# Substitutions in a nanobody against a DUF1655 domain-containing protein

Target, DUF1655 domain-containing protein: MNNTANKETYILDDSIAFELMGLLKAKARHFIQLNEYVYRLFDGQSVVTFTTLENDIQVEMVKG

Starting nanobody, numbered sequentially along the chain: QVQLQESGGGLVQPGGSLTLSCAASGYGLRVIYSGWFRQAPGKENEGVAAIVPFLGTETYADSVKGRFTISRDNAKDTVYLRMNSLKPEDTAIYYCASPFVGSSGRDHYRYWGQGTQVTVSS

Folding the sequences together gives this model.
Amino acid sequence: MNNTANKETYILDDSIAFELMGLLKAKARHFIQLNEYVYRLFDGQSVVTFTTLENDIQVEMVKG
Amino acid sequence: QVQLQESGGGLVQPGGSLTLSCAASGYGLRVIYSGWFRQAPGKENEGVAAIVPFLGTETYADSVKGRFTISRDNAKDTVYLRMNSLKPEDTAIYYCASPFVGSSGRDHYRYWGQGTQVTVSS
Repeated sequence: MNNTANKETYILDDSIAFELMGLLKAKARHFIQLNEYVYRLFDGQSVVTFTTLENDIQVEMVKG
Repeated sequence: QVQLQESGGGLVQPGGSLTLSCAASGYGLRVIYSGWFRQAPGKENEGVAAIVPFLGTETYADSVKGRFTISRDNAKDTVYLRMNSLKPEDTAIYYCASPFVGSSGRDHYRYWGQGTQVTVSS
């Protein structure tokens, strides 16, 4: 587990990761694609980064 | 093994209120987000509300904004949907769903409960 008080990291399959992305994107202040493998969103306080891996998507949530 | 159990449905008149509960049973798993979904007769499954516990983010379908409130009791692993100002259009079977990860943060799976009926009728 890669979690701290202000950070959690998950390795998710595509369907769950994209579902979560959709939920967060609806309320995001900013949503950007940093490169072909990485998306990041900011909701005004927290940053969530989605990183495409070979078979999964890493999701990192950092509280502000 | 995780099990989800919805409860709190019933028959209520328009303008009434209900609170649905979704209790999870299982150890060593972390909820990524919890959601309530509903299906009315002859209609497709519709997302109603969701909460991401780590961030505290709550989202709602436009049709229920201002009337429904999702919340979670992390100590009890229970998600609630408080429904106020109910309308006949809210009549549906309500399901909860939560994807979970194991302690490594790598194993994940999704479960659905069996649903609870909400009927809004005069």

All structures and binding outcomes described here were predicted by computation, not measured.

## Design 1: Phe54→Tyr and Arg110→Gln

The starting nanobody served as the template, the best design so far. Its CDR2 residue Phe54 lay against target Asn6, Lys7, Glu8, Met61 and Lys63, with a backbone hydrogen bond to Lys63. In CDR3, Arg110 touched target Ile16 and formed a salt bridge with Glu19.

The design ranked far lower. Tyr54 hydrogen-bonded to the target's Lys7 backbone but lost the Asn6 contact and the Lys63 bond, while neutral Gln110 retained only Ile16. Either substitution could have been responsible.

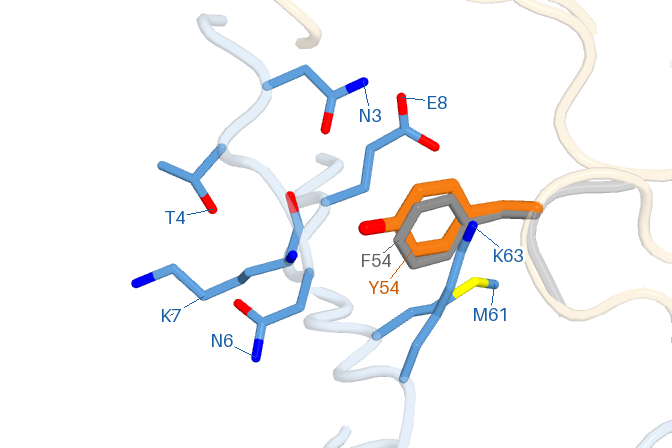
Phe54→Tyr (old side chain gray, new orange) beside target Asn6, Lys7, Glu8, Met61 and Lys63 (blue). The close-ups each come from a single predicted structure, whose polar contacts are dashed; a bond that most other predictions lack is treated as absent in the text.

## Design 2: Leu55→Tyr and Val101→Met

Leu55 in CDR2 contacted target Leu24 and Met61, and Val101 in CDR3 rested against target Tyr10. Replacing both gave a large predicted loss. The complex could not be modelled reliably, although the larger side chains may have crowded these hydrophobic contacts.

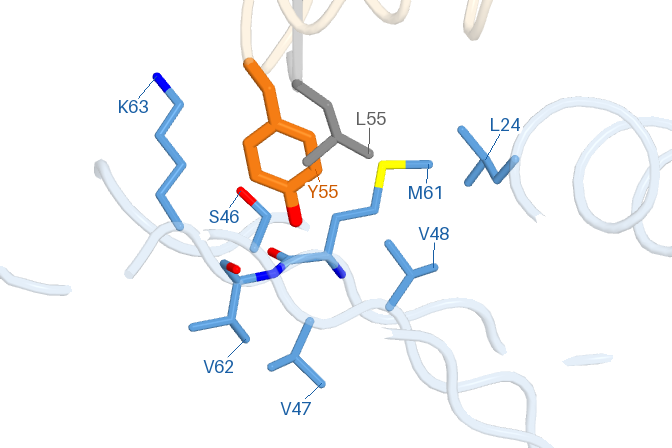
Leu55→Tyr with target Leu24, Val48 and Met61.

## Design 3: Tyr33→Glu and Gly105→Arg

Tyr33 in CDR1 lay on target helix residues Glu19, Leu20 and Leu23 and hydrogen-bonded to Glu19. Gly105 in CDR3 paired backbone to backbone with target Ile11.

This design was predicted to bind much worse, and its placement was uncertain. Glu33 might have repelled target Glu19, and arginine might have hindered the close backbone approach that glycine allowed.

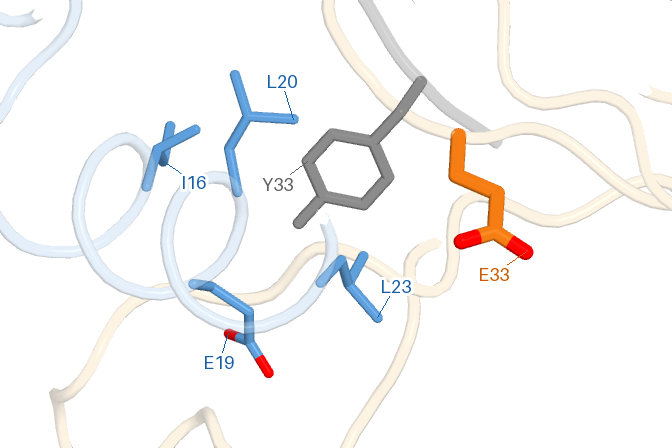
Tyr33→Glu with target Glu19, Leu20 and Leu23.

## Design 4: Arg30→Glu and Phe54→Glu

Both original residues met target Glu8, Arg30 in CDR1 through a salt bridge and Phe54 through packing. The design ranked far below the template and had no dependable binding geometry. Two carboxylates near an acidic target residue were plausibly unfavorable, as was removing the aromatic ring.

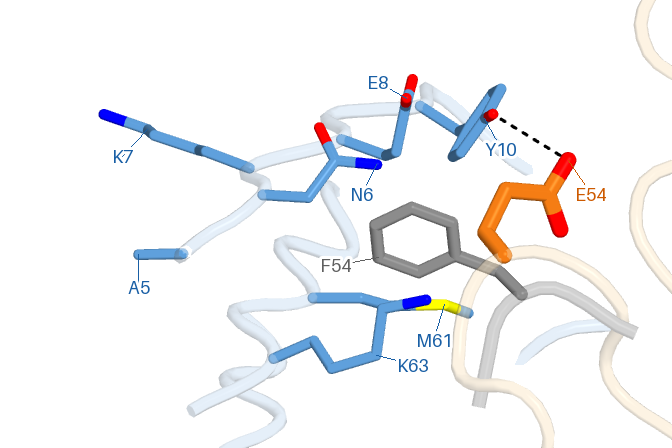
Phe54→Glu with target Glu8, Met61 and Lys63.

## Design 5: Phe54→Met and Thr59→Ala

Phe54 spanned the target strands carrying Glu8 and Met61, while Thr59 in CDR2 touched target Lys27. The result was a predicted loss.

Met54 kept most of the ring's partners but not target Lys63, and Ala59 touched target Leu23 and Lys27. Elsewhere, binder Tyr33 stopped packing against target Glu19 and Leu23, and binder His108 lost its hydrogen bond to the target's Ile11 backbone. Flexible methionine may have anchored the loop less well, though its effect was not isolated.

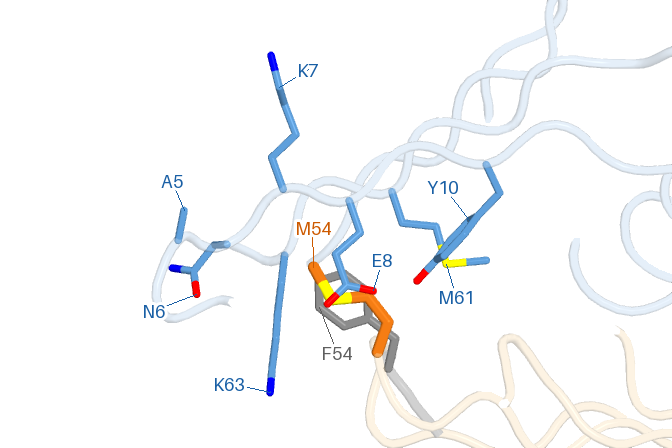
Phe54→Met with target Asn6, Glu8, Met61 and Lys63.

## Design 6: Val52→Leu and Leu55→Asn

In CDR2, Val52 and Leu55 both contacted target Met61, and Leu55 also reached Leu24. Predicted binding was much worse, with no trustworthy model of the new contacts. Leucine may have been too long for position 52, or asparagine too polar for this hydrophobic surface.

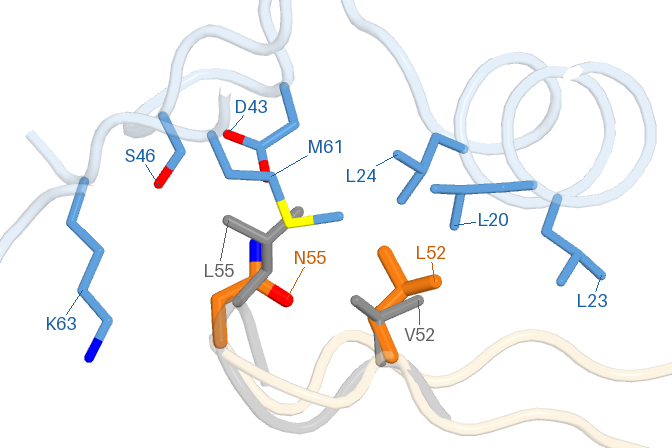
Val52→Leu and Leu55→Asn with target Leu20, Leu24 and Met61.

## Design 7: Tyr33→Arg and Thr59→Asn

Tyr33 covered target Glu19, Leu20 and Leu23, and Thr59 met target Lys27. The pair of substitutions ranked far lower and left the binding mode unresolved. Although arginine could in principle pair with Glu19, its charge probably suited the neighboring leucines poorly.

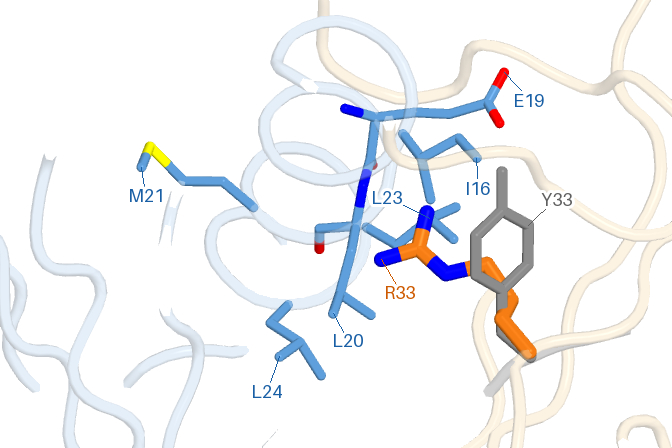
Tyr33→Arg with target Glu19, Leu20 and Leu23.

## Design 8: Arg30→Ser and Tyr33→Ile

Arg30 and Tyr33 supplied the polar links from CDR1 to target Glu8 and Glu19, respectively. The design was predicted to bind worse.

Ser30 made no persistent contact, and Ile33 touched target Tyr10 and Leu20. The nanobody shifted, gaining hydrogen bonds from its Gly47 backbone to target Glu19 and from its Thr57 to target Lys27, but losing contacts with target Leu12, Leu23 and Leu24. The shorter side chains apparently could not hold the original orientation.

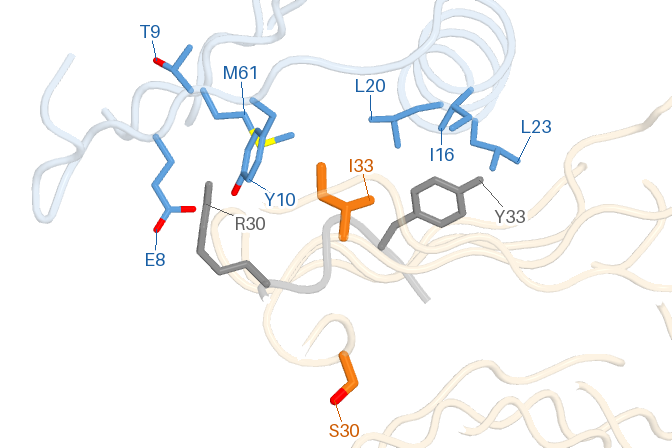
Arg30→Ser and Tyr33→Ile with target Glu8, Tyr10, Leu20 and Leu23.

## Design 9: Arg30→Asn and Tyr33→Pro

The same partners of target Glu8 and Glu19 were replaced, this time by an amide and a proline. A large predicted loss followed, without a reliable complex. Asparagine lacked the charge for a salt bridge, and proline may have distorted the CDR1 backbone.

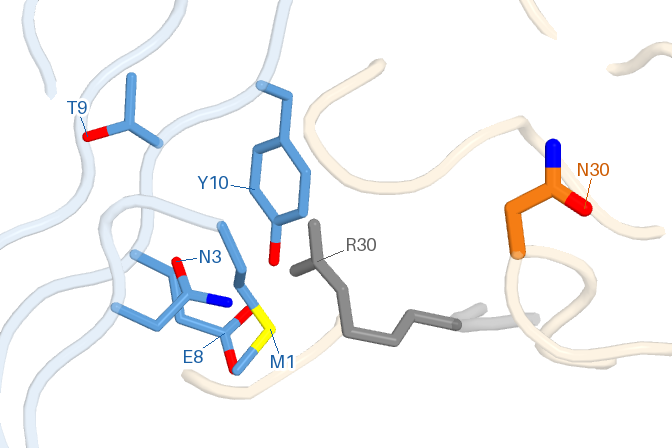
Arg30→Asn with target Glu8, Thr9 and Tyr10.

## Design 10: Phe54→Ile and Pro99→His

Phe54 touched target Asn6 through Glu8, Met61 and Lys63, while Pro99 in CDR3 sat against target Ile16. This combination ranked lower, so the starting nanobody remained the template.

Ile54 reached only target Glu8 and Met61. His99 kept the Ile16 contact and added a hydrogen bond to target Glu19, while binder His108 lost its bond to target Ile11. Reduced packing at position 54 may have outweighed any benefit from histidine.

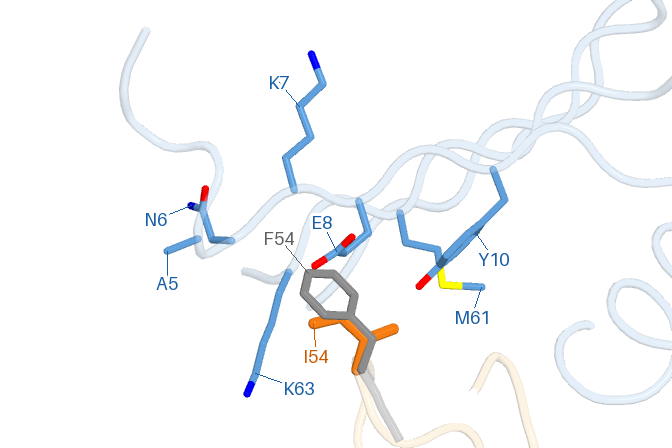
Phe54→Ile with target Asn6, Glu8, Met61 and Lys63.

## Design 11: Ile32→Asn and Arg106→Val

Ile32 in CDR1 contacted target Tyr10 and Leu12, and Arg106 in CDR3 lay against Ile11 of the same target strand. The design was predicted to bind far worse.

Asn32 kept Tyr10 and hydrogen-bonded to target Glu8 but lost Leu12, and Val106 had no stable partner. The nanobody moved, forming some new contacts but separating its Tyr33 from target Glu19 and Leu23. Packing along the strand probably helped to position the whole interface.

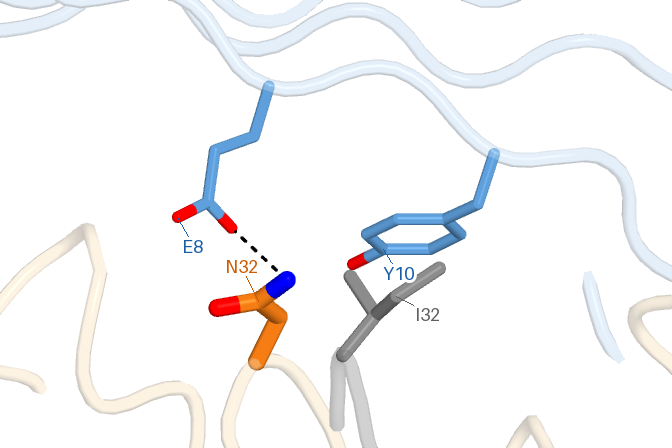
Ile32→Asn with target Glu8 and Tyr10.

## Design 12: Pro99→His and Tyr109→Arg

Pro99 touched target Ile16, whereas Tyr109, also in CDR3, had no consistent target contact. The substitutions gave a predicted gain, and both entered the template.

His99 again touched Ile16 and hydrogen-bonded to target Glu19, and binder Val52 gained contact with target Leu24. Arg109 found no steady partner. The new hydrogen bond, now with Phe54 intact, offered a likely explanation, but an indirect contribution from Arg109 could not be excluded.

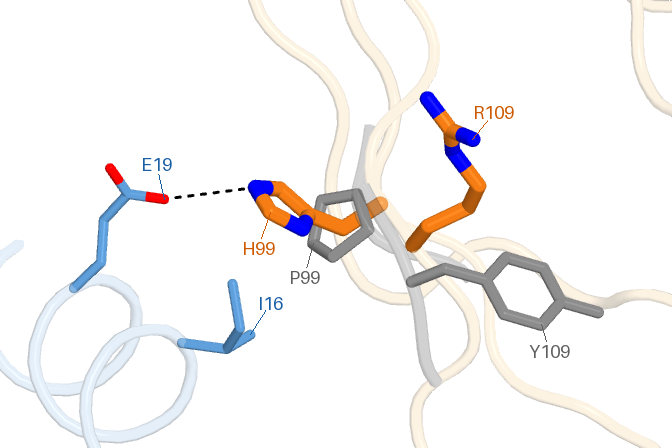
Pro99→His and Tyr109→Arg with target Ile16 and Glu19.

## Design 13: Glu58→Thr and Ser104→Asp

Glu58 in CDR2 made a backbone hydrogen bond to target Lys27, and Ser104 in CDR3 only grazed target Met1. The ranking was essentially unchanged, and neither substitution was kept. Thr58 preserved the bond, and Asp104 made no lasting contact, suggesting that these side chains contributed little.

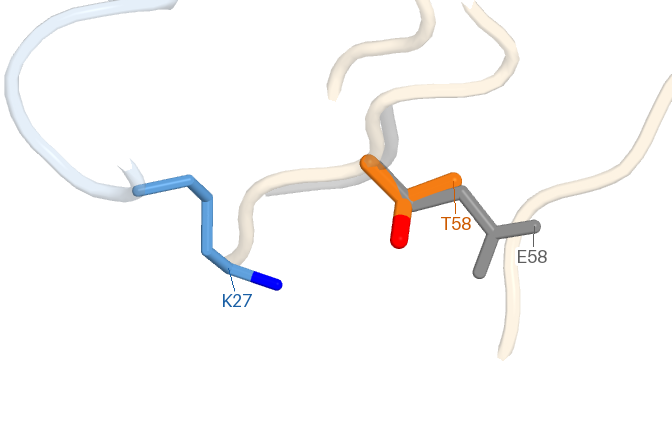
Glu58→Thr with target Lys27.

## Design 14: Tyr33→Phe and Pro53→Val

In the template, Tyr33 contacted target Ile16, Glu19, Leu20 and Leu23 and hydrogen-bonded to Glu19. Pro53 in CDR2 had no regular target partner. The design ranked higher and became the template.

Phe33 kept the packing without the hydrogen bond. Val53 made no stable contact itself, but binder Val52 now reached target Leu20, and binder Thr59 reached target Leu23. The more hydrophobic ring may have suited the helix, or removing proline may have let CDR2 settle closer; the two effects were not separated.

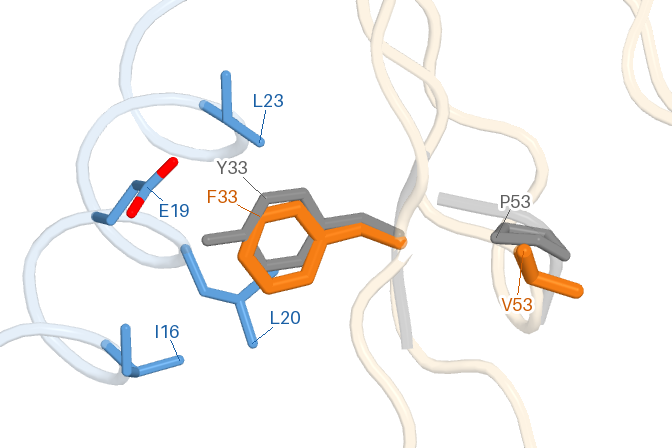
Tyr33→Phe and Pro53→Val with target Ile16, Glu19, Leu20 and Leu23.

## Design 15: Val52→Trp and Leu55→Tyr

Val52 now nestled among target Leu20, Leu23, Leu24 and Met61, and Leu55 touched Met61. Introducing the two aromatic residues produced a large predicted loss.

Tyr55 reached target Leu24, Asp43, Ser46, Val48 and Met61 and hydrogen-bonded to Asp43. However, Trp52 retained only Leu20, and binder Phe33 lost target Ile16, Leu20 and Leu23. The added bulk seemed to gain peripheral contacts at the expense of the hydrophobic center.

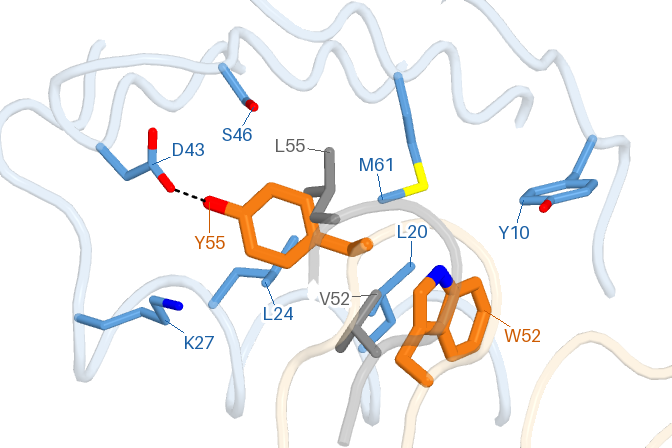
Val52→Trp and Leu55→Tyr with target Leu20, Leu24, Asp43 and Met61.

## Design 16: Phe33→His and His108→Pro

Phe33 covered target Ile16, Glu19, Leu20 and Leu23, and His108 in CDR3 touched Ile16. The design was predicted to bind worse than the template.

His33 retained only Glu19 and Leu23. Pro108 touched target Leu12 and Ile16, and binder Ile32 gained target Leu20. The smaller, more polar ring at position 33 probably covered the helix less well, although proline may also have strained CDR3.

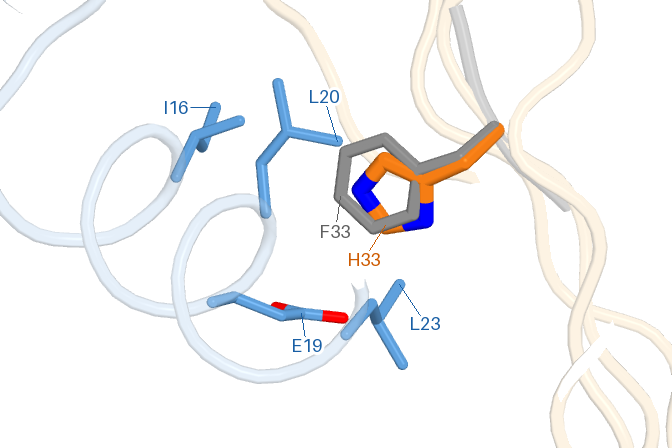
Phe33→His with target Ile16, Glu19, Leu20 and Leu23.

## Final design and target preferences

Design 14 was the best overall. It carried Tyr33→Phe, Pro53→Val, Pro99→His and Tyr109→Arg, ranked far higher than the starting nanobody and had a confidently modelled interface.

Final sequence: QVQLQESGGGLVQPGGSLTLSCAASGYGLRVIFSGWFRQAPGKENEGVAAIVVFLGTETYADSVKGRFTISRDNAKDTVYLRMNSLKPEDTAIYYCASHFVGSSGRDHRRYWGQGTQVTVSS

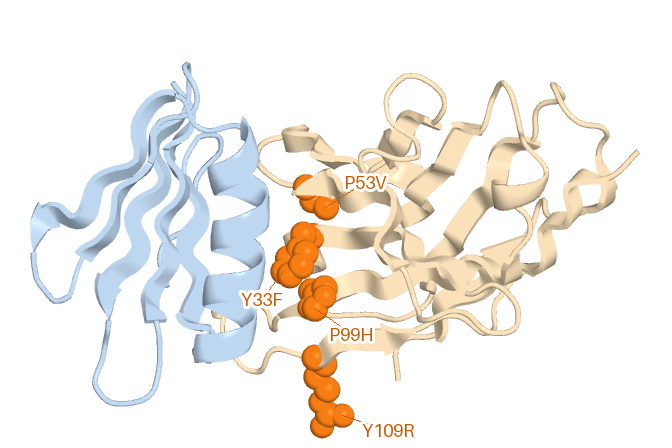
The final complex, with the target pale blue, the binder pale orange and the substituted side chains as orange spheres.

The predictions favored a binder that covered target Ile16, Leu20, Leu23, Leu24 and Met61 with closely fitting hydrophobic side chains: phenylalanine at position 33, with tyrosine also tolerated, and aliphatic Val52 and Leu55. Phe54 bridged the target strands, and every design replacing it ranked lower. Along the target's Glu8 to Leu12 segment, the favored binder offered a positive charge at 30, hydrophobic residues at 32 and 101, a backbone hydrogen bond from Gly105 and the long side chain of Arg106. Histidine at 99 accompanied a gain, but its bond to target Glu19 was not among the final contacts, leaving its role uncertain.

The predictions disfavored charged, aliphatic or smaller residues at 33, added bulk at 52 and 55, polar residues at 32 and 55, and loss of the salt bridge to target Glu8. Because all substitutions were made in pairs, these preferences for individual positions remained inferences.